# Reading a nanobody's interface with NusB

The surface of NusB covered by this nanobody was largely helical, mixing hydrophobic side chains with glutamines and acidic residues, and bordered by loops. The target, NusB, is a transcription antitermination protein from Gammaproteobacteria.

Target sequence: MPAKQSFSPKARRAARQRVLQALYQWQLTGQAIEIIESQFLVEMNEIGSPFSDEEQDINQADIPYFKRLLNGISQQTIQLEQMFIRFLDRDITVLDPIELAILRIGSYELIYCPDVPFKVAINEAVELAKKFGAEQSHKYVNGILDKLAQHKQPKSLDRSPKSLDRSPKSFARSKKSVLTMKANK

Starting nanobody: EVQLVESGGGLVQPGGSLRLSCAASGVTDSDQDVGWFRQAPGKGREFVATHMDFFGLARTNYADSVKGRFTISRDNAGNSVYLQMNSLRAEDTAVYYCLFYGRSSSSGTPRKKYWGQGTQVTVSS

Folding the sequences together gives this model.
């Protein structure tokens, strides 16, 4: 079917939720990702299936985005872990599997989805952690992904030191305010 | 604290049946996913069956090699999980481990995988 349906934040949020469920199943069972993907695609395309109010979002999920995330994450697992493991406060093997899956989604979006603003990627991961994680999961996820986002951007502004010689404590607030440095530097 | 005790293994002829049981203690009564894995000599531990109630969507999954022959089930109290194994074959010979994925009865702990000690199933004529 042609992709005439306009992307919506709700449809992408539903896709992220389905990716979380699929990753959780993958982490728990070790089944081939292709089998898991097929199971979820059948459910998301099922017509006339009775759903609770929560399951209405499943039927509205952005299926191409679901496939993009699930396949991308499963193919990049080692690289994703290498990127966020340095920010963990504990061994990755003792992470809650829901937190691990959320970190995989968030880090994949931060690193491999340039069409997703980094604030959106972090916010959506935090919302998944609030909904499905333990009581403190959202703080943990937020801290890790925020550090990852800062690491991903190291070359943007630090090469322009002149903007910092004006009274930085009283006036130099946002590093982004020095974006005029790109045009001027 | 969390204890999982498997039972019901043994020696059985090809085509026979066994019912494995796994009794759990020290876990919460709800929000637990359960499963069975097995390990044959010289191989890694492989997935057999799971029952997951994640996000309110119940899913029962089986490895292709056991579909139609094995059935995972759980008692109403949620503290025991079973694996009914029918039409057993020699390749089903393995140590079977139950899995509980959930929280201990200590509040505030994150979800963890808990494994039993294993029970031997041997299918031999």
């Amino acid at each position: 079917m042609p992709a005439k349906q306009s992307f919506s934040p709700k449809a992408r949020r539903a896709a992220r939720q389905r990716v979380l469920q699929a990753l959780y199943q993958w982490q728990l069972t070790g089944q081939a990702i292709e089998i898991i993907e097929s199971q979820f695609l059948v459910e998301m395309n099922e017509i006339g299936s009775p759903f609770s109010d929560e399951e209405q979002d499943i039927n509205q999920a952005d299926i191409p985005y679901f496939k993009r995330l699930l396949n991308g994450i499963s193919q990049q697992t080692i690289q994703l872990e290498q990127m966020f493991i340095r920010f963990l406060d504990r061994d990755i093997t003792v992470l809650d599997p829901i937190e691990l899956a959320i970190l995989r989604i968030g880090s994949y979006e931060l690193i491999y989805c340039p069409d997703v603003p980094f604030k959106v990627a972090i916010n959506e991961a935090v919302e998944l952690a609030k909904k499905f994680g333990a009581e403190q999961s959202h703080k943990y996820v937020n801290g890790i992904l925020d550090k990852l986002a800062q690491h991903k951007q190291p070359k943007s502004l630090d090469r322009s030191p002149k903007s910092l010689d004006r009274s930085p404590k009283s006036f130099a607030r946002s590093k982004k305010s020095v974006l005029t440095m790109k045009a001027n530097k | 604290e969390v204890q999982l005790v498997e039972s019901g293994g043994g020696l059985v002829q090809p085509g026979g049946s066994l019912r494995l049981s796994c009794a759990a203690s020290g876990v919460t009564d709800s929000d637990q996913d359960v499963g069975w894995f097995r390990q044959a000599p010289g191989k890694g531990r492989e997935f057999v069956a799971t029952h997951m109630d994640f996000f309110g969507l119940a899913r029962t999954n089986y490895a292709d090699s056991v579909k139609g022959r094995f059935t995972i089930s759980r008692d109403n109290a949620g503290n025991s999980v079973y694996l009914q194994m029918n039409s057993l074959r020699a390749e089903d010979t393995a140590v079977y481990y139950c899995l509980f994925y959930g929280r201990s009865s200590s509040s505030g702990t994150p979800r963890k995988k808990y494994w039993g000690q294993g029970t031997q199933v041997t299918v031999s004529s």

Residues are numbered sequentially along each chain, not by an antibody scheme. Every structure and effect described here was computed, not measured.

At the start, the binder's CDR2 lay against target Q21, Y24 and Q25, CDR3 reached L28, D96 and P97, and the framework touched T29, Q31 and Q39. Each mutant was made from, and compared with, the best design so far, called the parent.

## 1. T50->F + R59->L

The complex bearing T50->F + R59->L was predicted to be looser than the parent's. In CDR2, R59 had hydrogen-bonded to target Q25 and Q39 and formed a salt bridge with E43. Leucine could only pack, against target F40 and E43. F50 added contact with target L28, but the pose shifted and binder M52 and L99 both lost that residue. The missing polar bonds were a plausible cause, although the phenylalanine may have contributed.

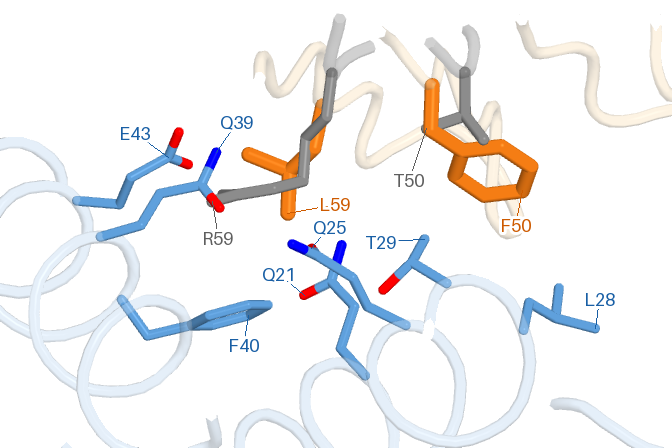
T50->F + R59->L near target Q25, L28, T29, Q39 and E43, with old side chains gray, new ones orange and target residues blue. Dashes in these pictures mark polar contacts in a single prediction; the discussion ignores those that don't recur across predictions.

## 2. F55->W + L57->I

Introduced into CDR2, F55->W + L57->I left the predicted affinity about the same. Tryptophan kept the phenylalanine's contacts with target L20, Q21 and F132 but lost Q17. I57 gave up the leucine's contact with target E55, while framework N61 gained a hydrogen bond to target Q25. The larger ring brought no evident advantage in this pairing, and the parent was kept.

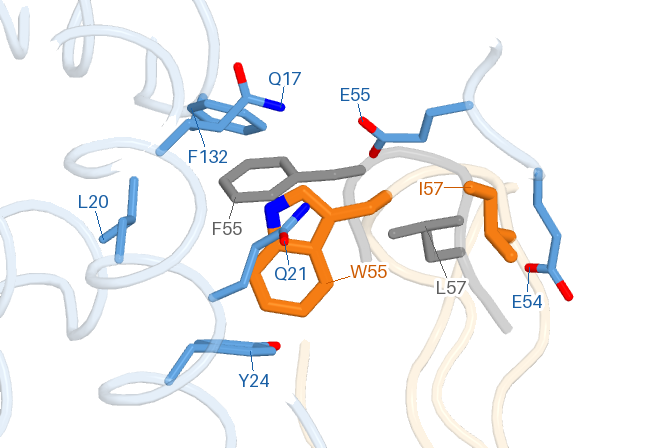
F55->W + L57->I beside target Q17, L20, Q21, E55 and F132.

## 3. D33->L + M52->Y

Engineered into the parent, D33->L + M52->Y greatly loosened predicted binding. D33 in CDR1 had hydrogen-bonded to target Y24, and M52 in CDR2 had packed against Y24, Q25 and L28. The mutant could not be placed reliably on the target, so its contacts were unknown. Leucine cannot make the aspartate's hydrogen bond, and tyrosine may not fit where a flexible methionine did, so either could have been responsible.

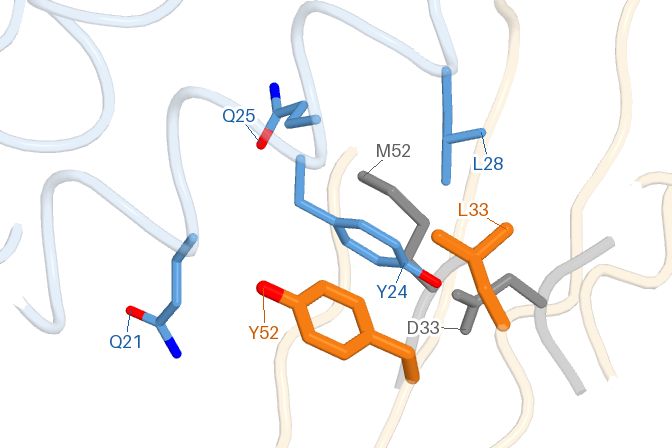
D33->L + M52->Y with target Q21, Y24, Q25 and L28.

## 4. F55->L

With F55->L, the modelled complex was tighter, and this mutant became the parent. Leucine gave up target Q17 and L20, kept Q21 and F132, and added Y24 and I98. Its backbone also formed a hydrogen bond to Q21, which suggested that the smaller side chain let CDR2 settle better against the helix. In CDR3, R103 gained a salt bridge with target D96, and R111 packed against P97.

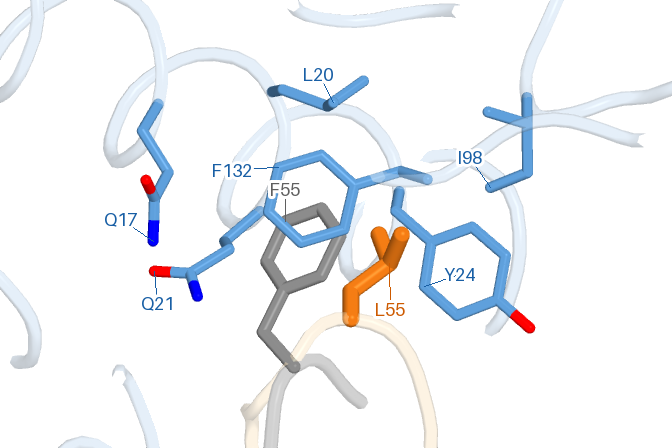
F55->L among target L20, Q21, Y24, I98 and F132.

## 5. K113->P

K113->P compromised the computed affinity and was dropped. This CDR3 lysine had hydrogen-bonded to the backbone of target Q27 and lain against L28, whereas proline made no lasting contact. The salt bridge from binder R103 to target D96 also disappeared. Proline has neither the lysine's reach nor its amino group, and it constrains the backbone, so the cost may have come from both lost contacts and an altered loop.

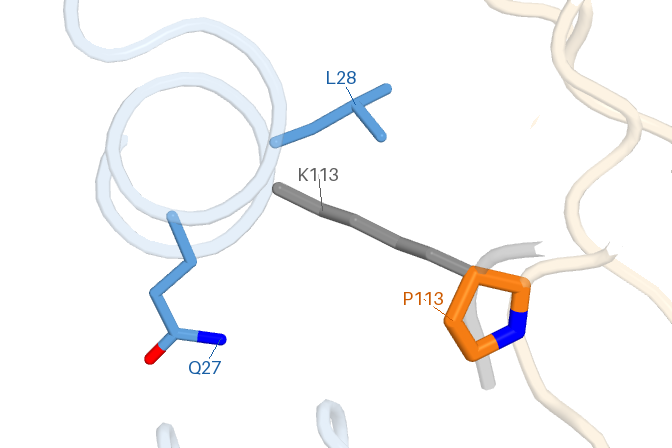
K113->P next to target Q27 and L28.

## 6. R103->W

Placed in CDR3, R103->W loosened predicted binding, so the parent stayed. The arginine's salt bridge with target D96 gave way to tryptophan packing against A134. That contact with a small loop residue apparently did not compensate, but this mutant could not distinguish the loss of a charge from the burden of a bulky ring.

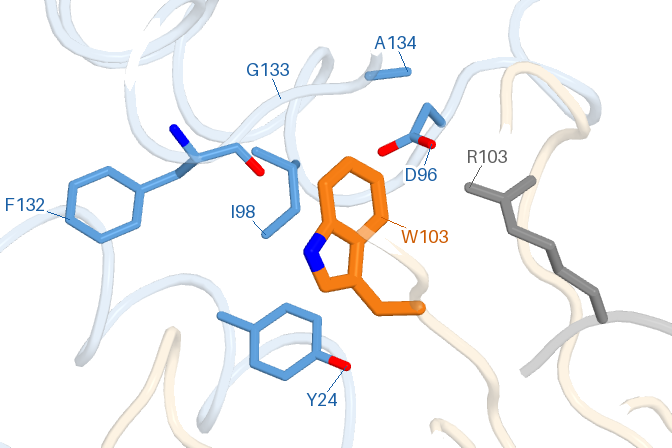
R103->W near target D96, F132, G133 and A134, with the old binder laid onto the new pose.

## 7. Y101->V + T109->G

The complex carrying Y101->V + T109->G was likely tighter than the parent's, and both CDR3 mutations were carried forward. Y101 had packed against target Y24, L28 and P97, of which valine kept only L28. T109 had made no stable contact, and glycine merely grazed target A134.

The gains lay elsewhere. Binder G108 formed a backbone-to-backbone hydrogen bond with target E135, while T50 and N61 settled against target T29 and Q31, respectively. R103 lost its salt bridge with target D96, evidently a dispensable bond here. A smaller side chain and a more flexible backbone may have let CDR3 rearrange, but neither mutation could be credited alone.

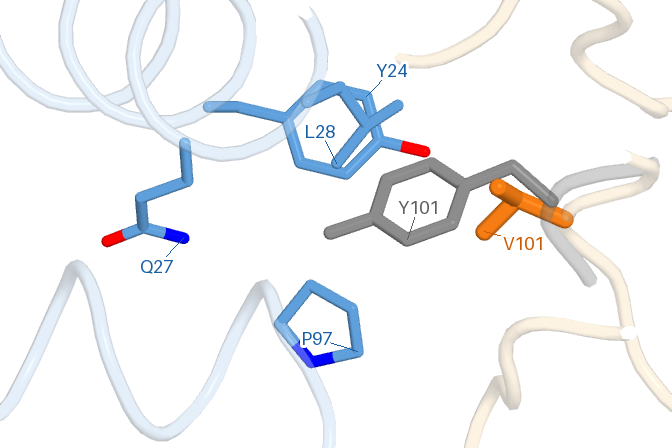
Y101->V beside target Y24, Q27, L28 and P97.

## 8. T50->V + L55->I

Predicted affinity was conserved with T50->V + L55->I, and the parent was retained. Valine added target L28 to the threonine's contact with T29, while binder V101 lost L28. Isoleucine lost target Y24 but kept Q21, I98 and F132, along with the backbone hydrogen bond to Q21. Either branched aliphatic side chain therefore seemed to fit at binder position 55.

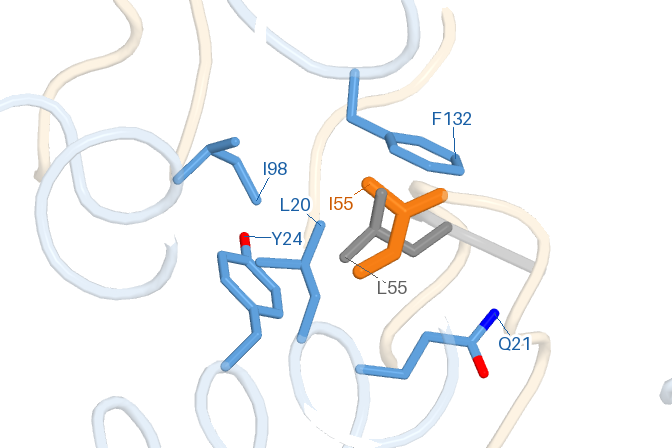
L55->I among target L20, Q21, Y24, I98 and F132.

## 9. T50->S + P110->E

Engineered into the parent, T50->S + P110->E preserved predicted binding, with no gain to carry forward. Serine only brushed target T29, and the pose shifted. In CDR3, P110 had rested on target D96. The glutamate instead formed a salt bridge with target R90 but also came close to target E99, so attraction and repulsion may have cancelled.

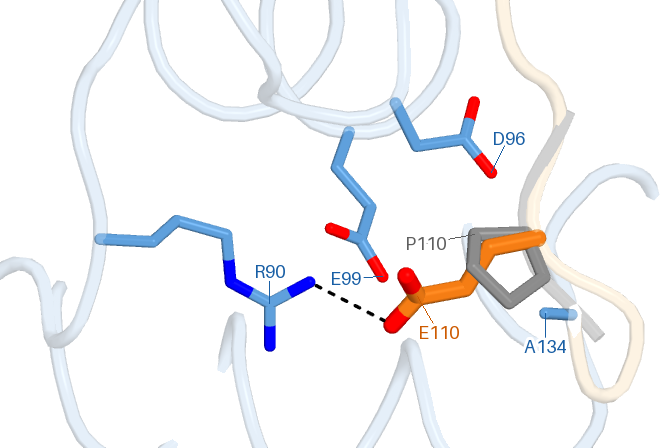
P110->E near target R90, D96, E99 and A134.

## 10. T50->S + R59->V

The modelled complex with T50->S + R59->V was looser than the parent's. Valine held none of the arginine's contacts with target Q25, Q39, F40 and E43, and serine again only brushed T29. Binder L55 also lost target Y24 and I98. Because T50->S had been tolerated in mutant 9, albeit with a different partner, losing the long, charged arginine was the likelier cause.

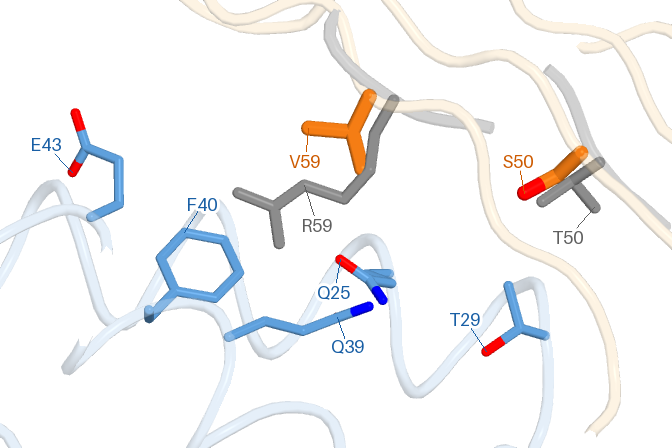
T50->S + R59->V facing target Q25, T29, Q39, F40 and E43.

## 11. G108->R + R111->K

Introduced into CDR3, G108->R + R111->K gave much the same computed affinity and was not adopted. R108 kept the backbone hydrogen bond with target E135 and added packing and a salt bridge there. K111 kept the backbone bond to target D96, but exchanged the arginine's hydrogen bond to Y24 for packing against I98. Binder M52 and L55 lost target L28 and I98, respectively, which may have offset the new salt bridge.

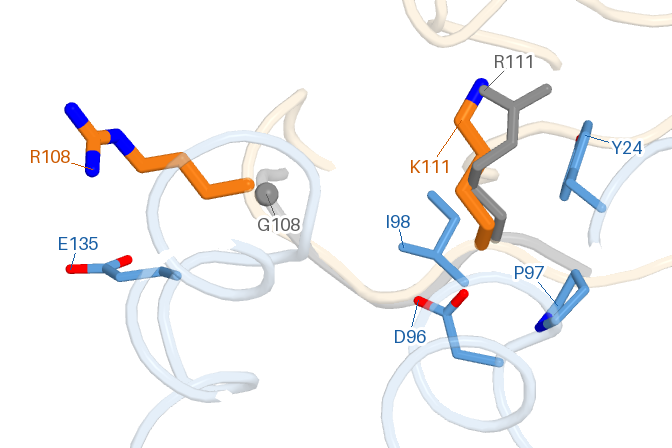
G108->R + R111->K with target Y24, D96, I98 and E135.

## 12. M52->R + R59->M

Together, M52->R + R59->M loosened predicted binding greatly. R52 hydrogen-bonded to the backbone of target Q21 and still touched Y24, but lost Q25 and L28. M59 kept target F40 and none of the arginine's polar bonds. The pair put a charge at a partly hydrophobic patch and removed one from beside target E43, and both changes may have been costly.

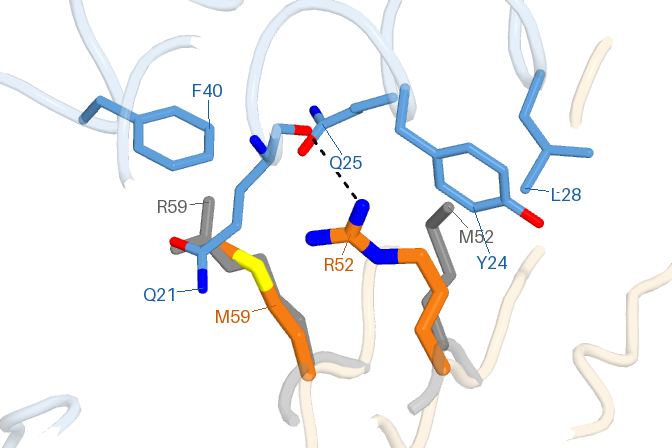
M52->R + R59->M near target Q21, Y24, Q25, L28 and F40, with the old binder laid onto the new pose.

## 13. L57->T + G109->R

The complex bearing L57->T + G109->R was likely looser than the parent's. In this parent, L57 packed against target Q21, Y24 and F40, and G109 grazed A134. Neither replacement held a contact. The pose shifted, and binder L55 lost target Y24, I98 and its backbone bond to Q21. The small, polar threonine may have left CDR2 less supported, or the arginine may have restricted CDR3.

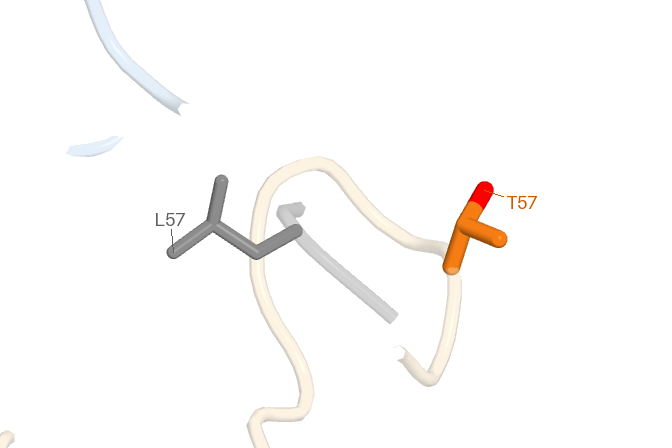
L57->T + G109->R, with the old binder laid onto the new pose and no target residue close enough to draw.

## 14. F54->L + R103->D

F54->L + R103->D improved the predicted affinity, making this mutant the parent. In CDR2, L54 kept the phenylalanine's contact with target Y24 but lost I98. R103 had by now only skimmed target F132, G133 and A134, and aspartate made no persistent contact.

Neighbors gained packing instead: binder L55 against target L20, L99 against L28, and R111 against D96. Smaller side chains may have allowed a closer fit, though their contributions could not be separated. Since position 103 did not need a positive charge here, bulk became a plausible explanation for mutant 6.

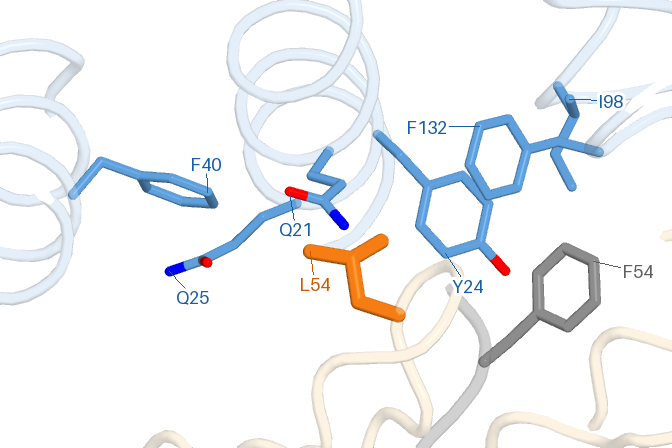
F54->L near target Q21, Y24, I98 and F132.

## 15. S107->L + P110->R

Built into CDR3, S107->L + P110->R preserved predicted binding, and the parent stood. Position 107 traded a glancing contact with target E135 for one with R90. R110 packed against target D96 and A134 and formed a salt bridge with E99, but sat near the like charge of R90. This mirrored mutant 9: either charge at binder position 110 found both a partner and a repelling neighbor.

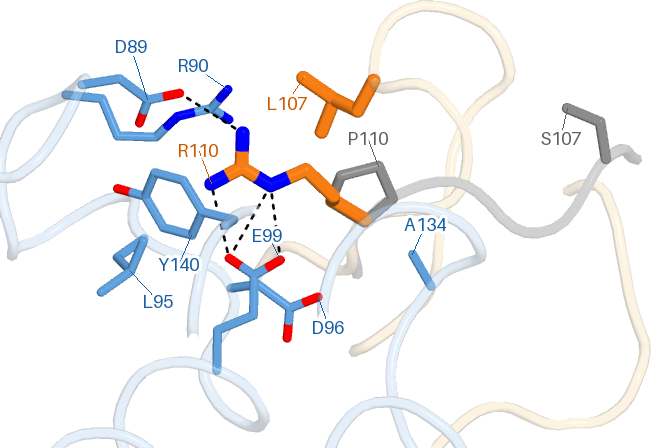
S107->L + P110->R near target R90, D96, E99 and A134.

## 16. L55->F + V101->L

With L55->F + V101->L, the complex was predicted to be looser than the parent's. Phenylalanine touched the same target residues as leucine, L20, Q21, I98 and F132, but the backbone hydrogen bond to Q21 passed from binder position 55 to L54. L101 packed against target Y24, L28 and P97, which valine had only grazed. The contacts alone did not explain the decline, though it agreed with the preference for leucine at position 55 in mutant 4.

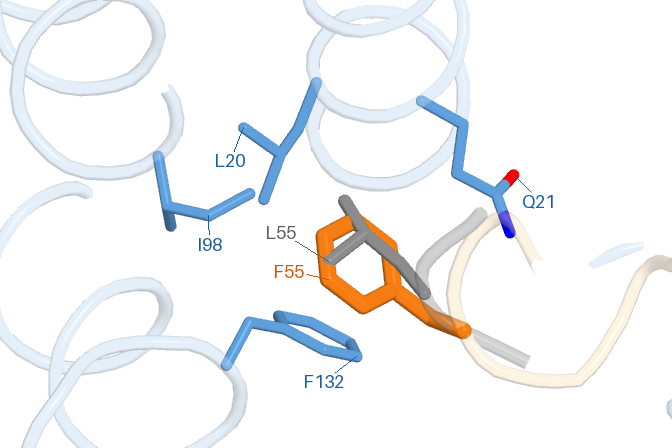
L55->F among target L20, Q21, I98 and F132.

## The final design and what NusB wants

The best design was mutant 14, which carried F54->L + F55->L + Y101->V + R103->D + T109->G. It had a confidently modelled interface and was predicted to bind far better than the start.

Final nanobody: EVQLVESGGGLVQPGGSLRLSCAASGVTDSDQDVGWFRQAPGKGREFVATHMDLLGLARTNYADSVKGRFTISRDNAGNSVYLQMNSLRAEDTAVYYCLFVGDSSSSGGPRKKYWGQGTQVTVSS

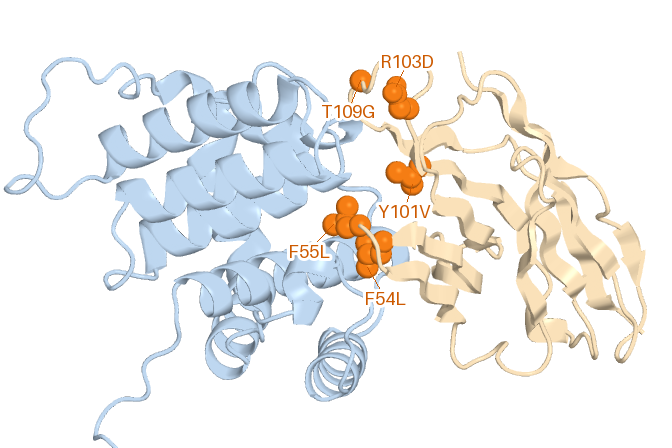
The whole final complex, with the target pale blue, the binder pale orange and the side chains that differ from the start as orange spheres.

The predictions favored compact, nonpolar side chains against the helical face. The clearest case was leucine at binder position 55, lying against target L20, Q21, I98 and F132 with its backbone bonded to Q21. Binder L54 and M52 covered target Y24, M52 and L99 covered L28, and L57 met F40. The smaller residues at binder positions 54, 101, 103 and 109 were favored only as pairs.

Around that packing, the models favored keeping the binder's polar residues: R59 facing target Q25 and E43, lysine over proline at 113 and, less certainly, D33 at target Y24. Binder G108 and R111 held target E135 and D96 through backbone hydrogen bonds, which survived changes of side chain.

The predictions argued against nonpolar replacements for binder R59 and bulkier residues at 52, although these were always tested alongside another mutation, and against tryptophan at 103. New salt bridges from binder positions 108 and 110 brought no net computed gain. Every predicted improvement came from making side chains smaller, apparently letting the loops fit NusB more closely.